# Refining a minibinder against a Synechococcus nucleotidyltransferase domain

A tryptophan on a loop marks one end of the site on this target, a nucleotidyltransferase domain-containing protein from Synechococcus. From there the surface crosses a strand to an arginine-rich helix. The 86-residue binder meets it with helix 1, helix 2 and their connecting loop. All structures and binding outcomes here are computed, and none has experimental support.

Target sequence: MSQDIAYKKSNKITPWAVTEAKIAQVLERLLLDGSSAKIIIFGSAVRGELQFANDLDLMVIEKNISNRYQEIIRLRKLLSDVLIPIDLVVTTEESFSERSLIPGTIEYQAALQGRVLYEAS

Starting binder: DEEEEDEEIEEIMEELRAYAIRNMERKIRLLEKMQSGRDDYDDDIDEAQMADIRKEIIEELDESAAQLQAVEKMLEKAARAKRRDQ

Here is the predicted structure of the unmutated complex.
Amino acid sequence: MSQDIAYKKSNKITPWAVTEAKIAQVLERLLLDGSSAKIIIFGSAVRGELQFANDLDLMVIEKNISNRYQEIIRLRKLLSDVLIPIDLVVTTEESFSERSLIPGTIEYQAALQGRVLYEAS
Amino acid sequence: DEEEEDEEIEEIMEELRAYAIRNMERKIRLLEKMQSGRDDYDDDIDEAQMADIRKEIIEELDESAAQLQAVEKMLEKAARAKRRDQ
């Protein structure tokens, strides 16, 4: 009797856990939006098991950006119904190509250990 | 079971509160980054654009605060109901 209750509580996943299903939802919204040239997840979600990740580190690379702050706001709103904590980085193809070769940059980290979810042909 | 479901709901509400707080913190950090003008990127943004963007972030921050208040009210109602059942 009491043992059954204890077993049931040990494996709960909260609604905002970083899971493959949530990553697929993020990807779906970004692809429908159509602005992304390349999409990379990186950080703890890629290095370890997803259930231990606190945040999804997400890099969205676009062909052109007039204002990075405006684009961050726009994409945060676009992804707002996916209930996971997202640390969003938005950059251009040009900036990514240059900075991904420079150790210590976020682009270098994403290129080195990131998982590419999408890349436009 | 009903007691297990009540514990799950309270746990979900506490996590939602934490999520709302993290969302507010991200928007505050974005606003601070804009005001400092010190990032690694060479963006050329005029002051009128920055004012419009700042206003939009403040509106998003107001929405996040409202979400947090709603969650805190639900948690308060749950706590009050528990005290009545004692």
């Amino acid at each position: 009797m009491s043992q059954d209750i204890a077993y049931k509580k040990s494996n709960k996943i909260t609604p905002w856990a970083v899971t493959e299903a949530k990553i697929a939802q993020v990807l779906e919204r970004l692809l429908l939006d159509g602005s992304s040239a390349k999409i990379i997840i990186f950080g703890s979600a890629v290095r370890g098991e997803l259930q231990f990740a606190n945040d999804l580190d997400l890099m969205v690379i676009e062909k052109n950006i007039s204002n990075r702050y405006q684009e961050i706001i726009r994409l945060r709103k676009l992804l707002s119904d996916v209930l996971i904590p997202i640390d969003l980085v938005v950059t251009t193809e040009e900036s990514f190509s240059e900075r991904s070769l420079i150790p210590g940059t976020i682009e270098y980290q994403a290129a080195l250990q990131g998982r590419v979810l999408y890349e436009a042909s | 079971d009903e007691e297990e479901e009540d514990e799950e709901i309270e746990e979900i509400m506490e996590e939602l509160r934490a999520y709302a707080i993290r969302n507010m913190e991200r928007k505050i950090r974005l606003l601070e980054k804009m005001q400092s003008g010190r990032d690694d990127y060479d963006d050329d943004i005029d002051e009128a654009q920055m004012a419009d963007i700042r206003k939009e972030i403040i509106e998003e921050l107001d929405e996040s605060a409202a979400q947090l208040q709603a969650v805190e009210k639900m948690l308060e109602k749950a706590a009050r109901a528990k005290r009545r059942d004692q």

Each round changes the template, meaning the best design so far, and is judged against it.

## Round 1: Glu15His and Tyr41His

The modeled complex suggests that Glu15His with Tyr41His leaves binding about the same. In helix 1, His15 keeps the glutamate's contacts with target Thr14 and Trp16. In the loop, His41 still touches target Arg68 but loses the tyrosine's contact with target Arg99 and hydrogen bond to target Glu107. The template stays.

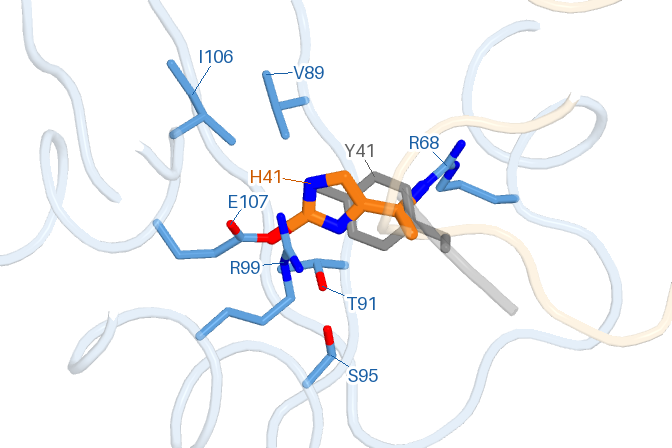
Tyr41His near target Arg68, Arg99 and Glu107, with the old side chain gray, the new one orange and target residues blue. Each close-up shows one of several predicted models, with close polar atoms joined by dashes; the discussion ignores those that don't recur across predictions.

## Round 2: Glu15Thr and Ile57Lys

For Glu15Thr with Ile57Lys, the computation gives weaker binding, and no reliable pose emerges. Binder Ile57, in helix 2, lay against target Ile73. A charge may suit that hydrophobic contact poorly, and threonine is a poor helix former, but neither change is tested alone. Both are dropped.

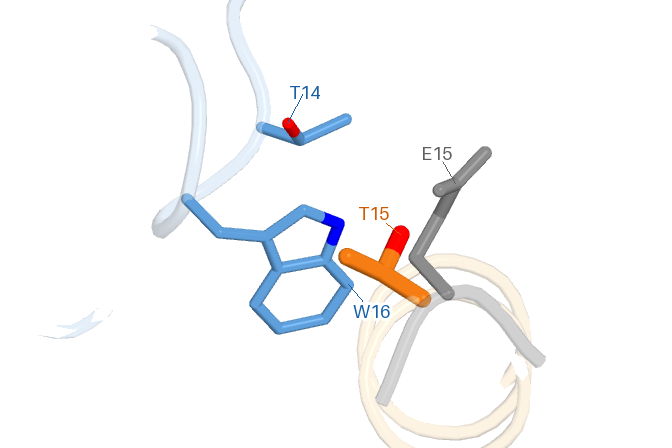
Glu15Thr overlaid on the template's pose, beside target Thr14 and Trp16.

## Round 3: Tyr19Ile

The predicted effect of Tyr19Ile is roughly neutral. The binder's helix 1 tyrosine rested on target Leu83, Ile84 and Pro85. Isoleucine might also suit this nonpolar patch, but its pose is too uncertain to tell. Tyr19 stays.

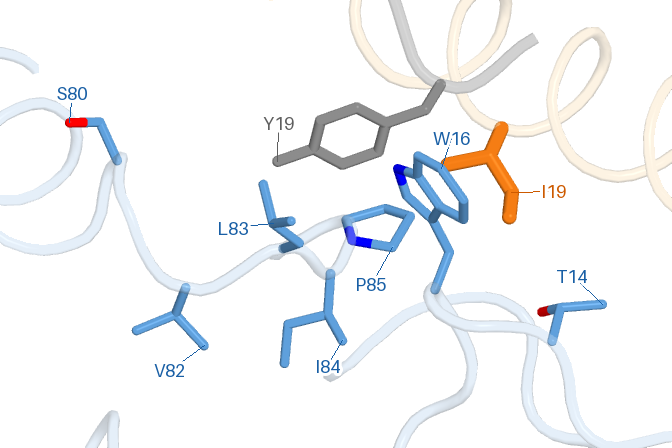
Tyr19Ile beside target Leu83, Ile84 and Pro85.

## Round 4: Asp43Phe

For Asp43Phe, the model reports impaired binding. The binder's loop aspartate sat against target Arg68, and phenylalanine removes a negative charge that plausibly complemented it. The variant cannot be placed reliably and is discarded.

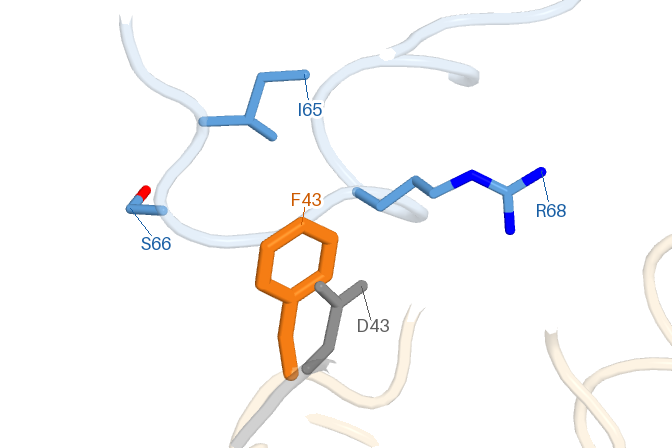
Asp43Phe near target Ser66 and Arg68.

## Round 5: Lys27Glu

Relative to the template, Lys27Glu is predicted to strengthen the interaction. The helix 1 lysine had no consistent partner, while the glutamate grazes target Arg76. With so little contact, the likely benefit is electrostatic, as a negative charge replaces a positive one near the arginine. This becomes the template.

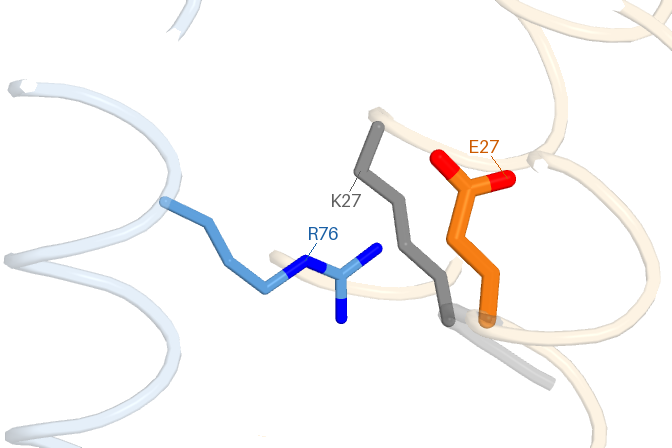
Lys27Glu beside target Arg76.

## Round 6: Lys33Tyr

Modeling suggests that Lys33Tyr loosens binding. A backbone hydrogen bond between this helix 1 position and target Tyr69 gives way to packing against it. Binder Gln49 also loses its hydrogen bonds to target Asn67 and Gln70, so the bulky ring may disturb the surrounding fit. Lys33 stays.

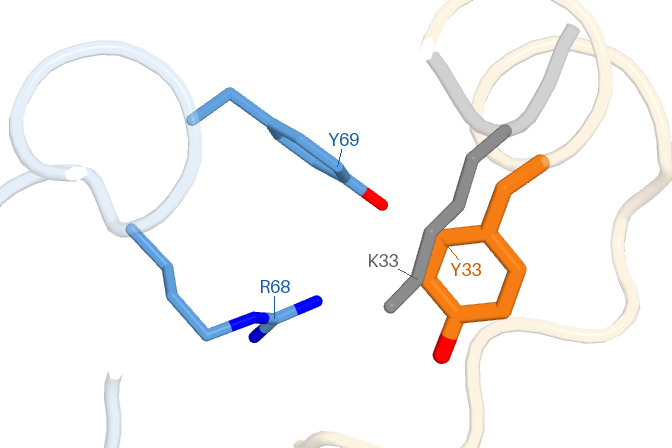
Lys33Tyr near target Arg68 and Tyr69.

## Round 7: Glu15Asn

Computed binding for Glu15Asn is essentially unaltered. In this template, binder Glu15 touches target Thr14, and asparagine adds target Pro15 and Trp16. Losses elsewhere, including binder Ile45's contact with target Tyr69, may cancel that gain. The change is not kept.

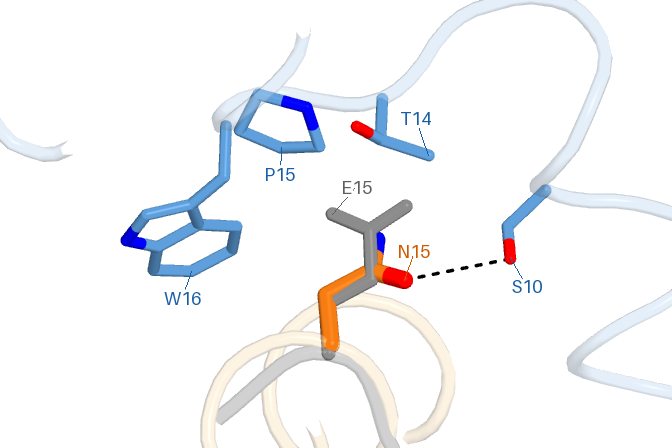
Glu15Asn near target Thr14, Pro15 and Trp16, with the old binder overlaid on the new pose.

## Round 8: Glu60Tyr

The effect of Glu60Tyr on modeled binding is about neutral. The helix 2 glutamate only brushed target Ile73, Arg76 and Lys77, and tyrosine finds no lasting partner. Binder Glu27 settles against target Arg76 while other contacts lapse. The template stays.

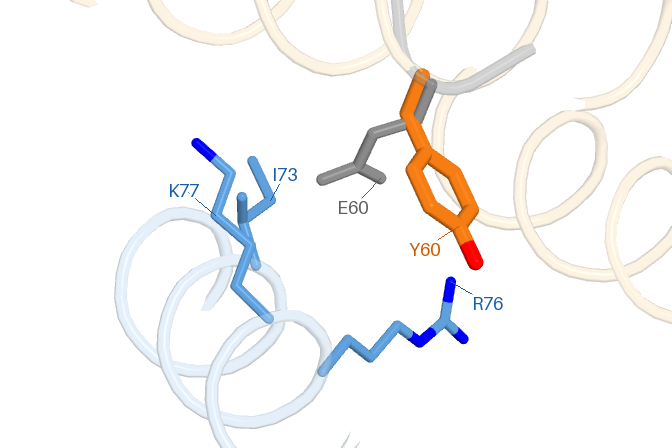
Glu60Tyr near target Ile73, Arg76 and Lys77.

## Round 9: Asp39Arg and Asp40Tyr

With Asp39Arg and Asp40Tyr, the model reports greatly impaired binding and gives no dependable pose. In the binder's loop, Asp39 touched target Tyr69 and Asp40 formed a salt bridge with target Arg99. Removing acids and adding a positive charge probably suits this basic region badly, though the changes cannot be judged separately. Both are dropped.

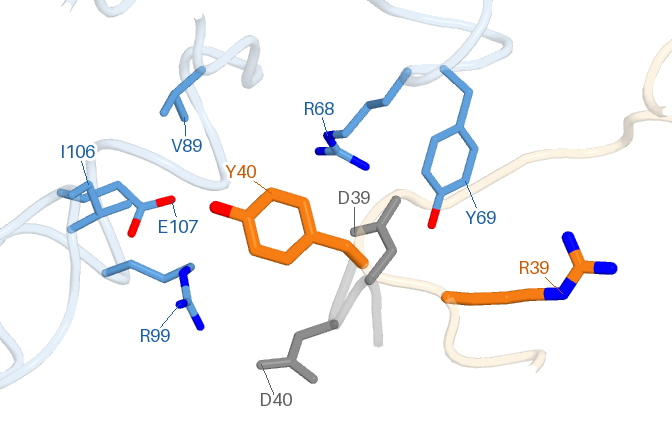
Asp39Arg and Asp40Tyr overlaid on the template's pose, near target Arg68, Tyr69 and Arg99.

## Round 10: Glu60Val

Glu60Val makes the predicted interaction weaker. Valine loses the glutamate's light contacts, and binder Gln49 parts from target Asn67 and Gln70. Tyrosine was tolerated here, so lost charge alone is an unlikely explanation. Valine's branched side chain may instead unsettle helix 2. Glu60 stays.

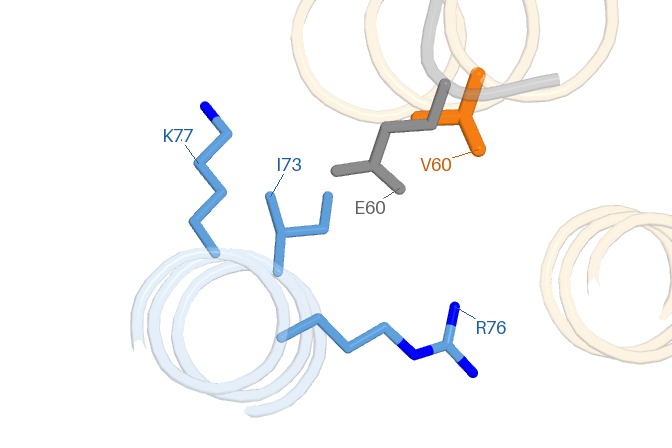
Glu60Val near target Ile73, Arg76 and Lys77.

## Round 11: Asp43Leu

The modeling suggests that Asp43Leu loosens binding, though the pose is uncertain. In this template, binder Asp43 forms a salt bridge with target Arg68, which leucine cannot make. Together with round 4, this suggests that the position prefers an acid to a hydrophobic group. Asp43 stays.

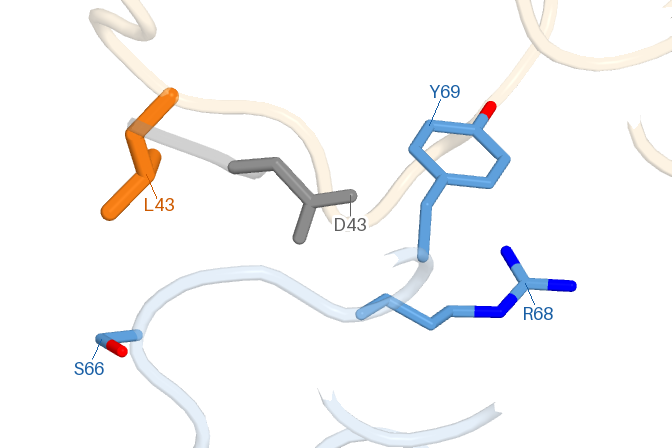
Asp43Leu near target Ser66, Arg68 and Tyr69.

## Round 12: Arg22Leu and Asp39Gln

For Arg22Leu with Asp39Gln, computed binding is much weaker, with no trustworthy pose. Binder Arg22, in helix 1, formed a salt bridge with target Asp55, while binder Asp39 touched target Tyr69. Both large predicted losses involve replacing Asp39, which is suggestive, but it never changes alone. The pair is discarded.

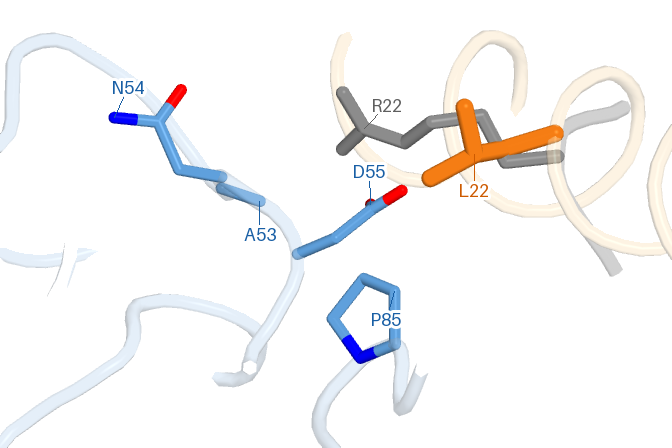
Arg22Leu overlaid on the template's pose, near target Asn54, Asp55 and Pro85.

## Round 13: Glu15Gln

Glu15Gln has a roughly neutral effect on predicted binding. Like asparagine, glutamine keeps target Thr14 and adds target Pro15 and Trp16. Binder Arg22 loses its salt bridge to target Asp55 without an overall penalty, so that bridge may be dispensable. The template stays.

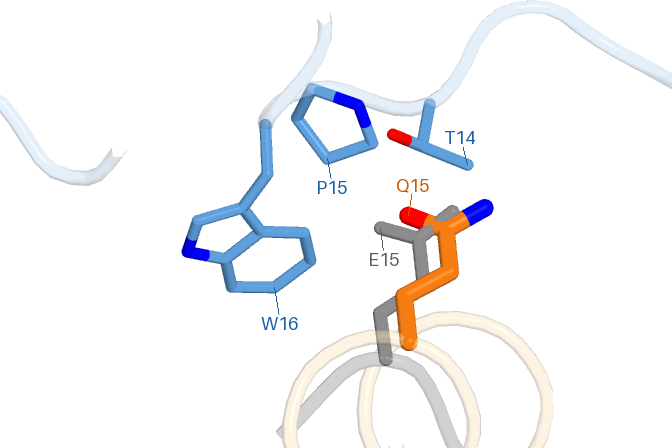
Glu15Gln near target Thr14, Pro15 and Trp16, with the old binder overlaid on the new pose.

## Round 14: Arg26Tyr and Ile45Thr

For Arg26Tyr with Ile45Thr, the model reports improved binding. In helix 1, Arg26 formed salt bridges with target Asp55 and Asp87 and a hydrogen bond to the backbone of target Ile86. Tyr26 instead lies against target Ile72, Arg76, Asp87 and Leu88, hydrogen bonding to the Leu88 backbone. Its ring can cover nonpolar surface between helix and strand while its hydroxyl meets the strand's edge.

In the loop, Thr45 gives up the isoleucine's contacts with target Asn67 and Tyr69, and some polar contacts elsewhere also disappear. The tyrosine looks the likelier source of the gain, but it is not tested alone. Both changes enter the template.

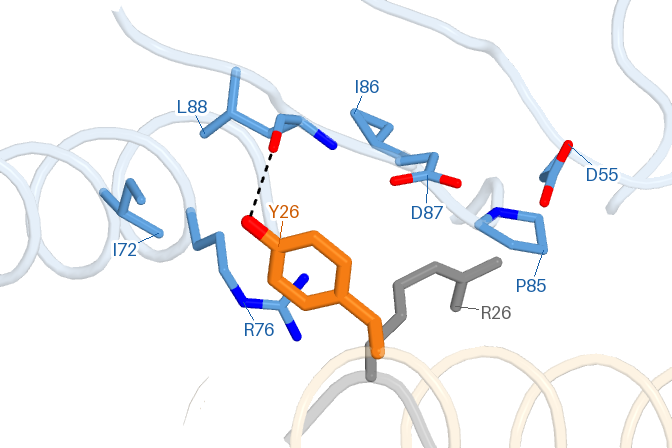
Arg26Tyr among target Ile72, Arg76, Asp87 and Leu88.

## Round 15: Ala18His

Ala18His makes the predicted interaction stronger. The helix 1 alanine had no regular contact with the target. Histidine reaches target Trp16 and Asn54 and hydrogen bonds to the Asn54 backbone, while binder Glu15 gains contact with target Pro15. A polar ring seems well suited to meeting both an aromatic side chain and exposed backbone. His18 joins the template.

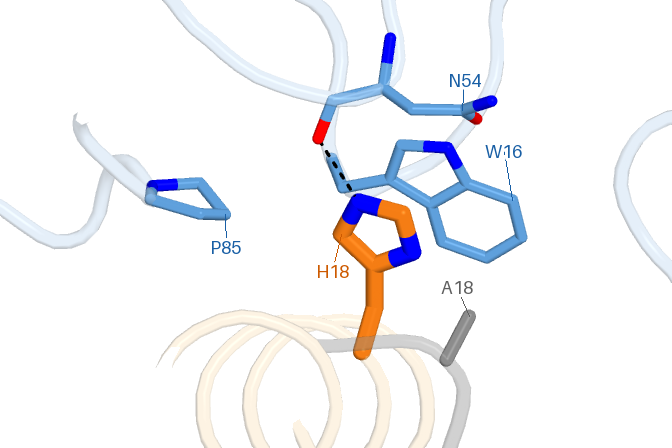
Ala18His beside target Trp16, Asn54 and Pro85.

## Round 16: Ile53Leu

The modeled complex suggests that Ile53Leu leaves binding much as it was. In helix 2, leucine keeps the isoleucine's contacts with target Gln70 and Ile73 but loses target Tyr69. Binder Asp40's salt bridge to target Arg99 also lapses. Either hydrophobic shape seems to serve, and Ile53 stays.

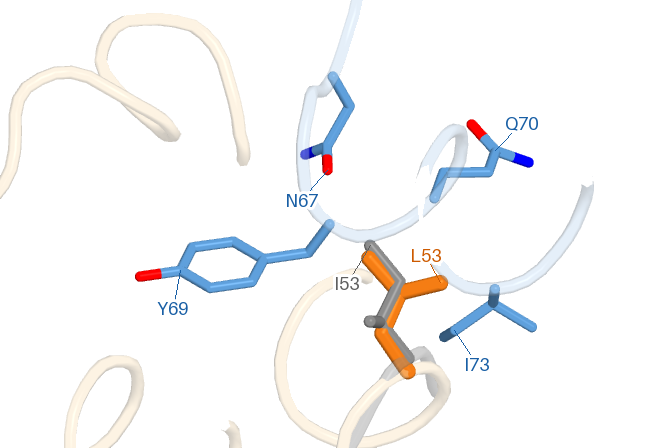
Ile53Leu near target Tyr69, Gln70 and Ile73.

## The resulting design

The best design is the round 15 template, carrying Ala18His, Arg26Tyr, Lys27Glu and Ile45Thr. It is predicted to bind far better than the starting design, with a confidently modeled interface.

Final binder: DEEEEDEEIEEIMEELRHYAIRNMEYEIRLLEKMQSGRDDYDDDTDEAQMADIRKEIIEELDESAAQLQAVEKMLEKAARAKRRDQ

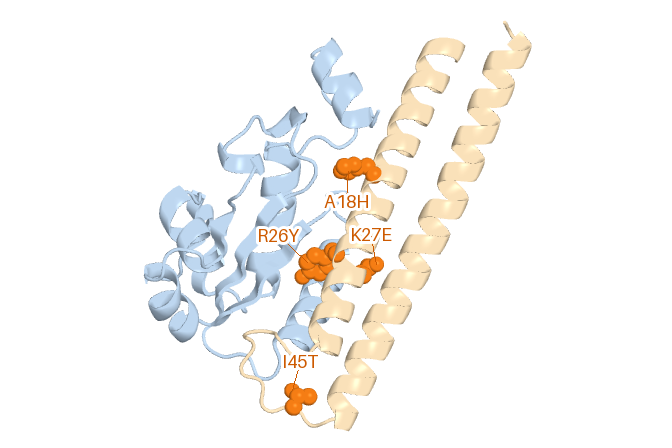
The final complex, with the target pale blue, the binder pale orange and side chains that differ from the start as orange spheres.

## What this target wants

Along binder helix 1, the predictions favor rings that both pack and hydrogen bond to target backbone: His18 beside target Trp16 and Asn54, and Tyr26, introduced together with Thr45, beside target Ile72 and Leu88. They also favor an acid at binder position 27, which ends up in a salt bridge with target Arg76.

The final model's nonpolar contacts come largely from binder Leu16 and Tyr19 around target Leu83, and from binder Leu30, Met34, Met50, Ile53 and Ile57 along target Tyr69, Ile72 and Ile73. Binder position 15 accepts several polar side chains without predicted gain.

In the binder's loop, the predictions favor keeping Asp39, Asp40 and Asp43 near target Arg68, Tyr69 and Arg99, with the clearest evidence for Asp43. They disfavor hydrophobic replacements at binder position 43, tyrosine at 33 and valine at 60. Lysine at 57 and leucine at 22 also warrant caution, although each appears only alongside another change.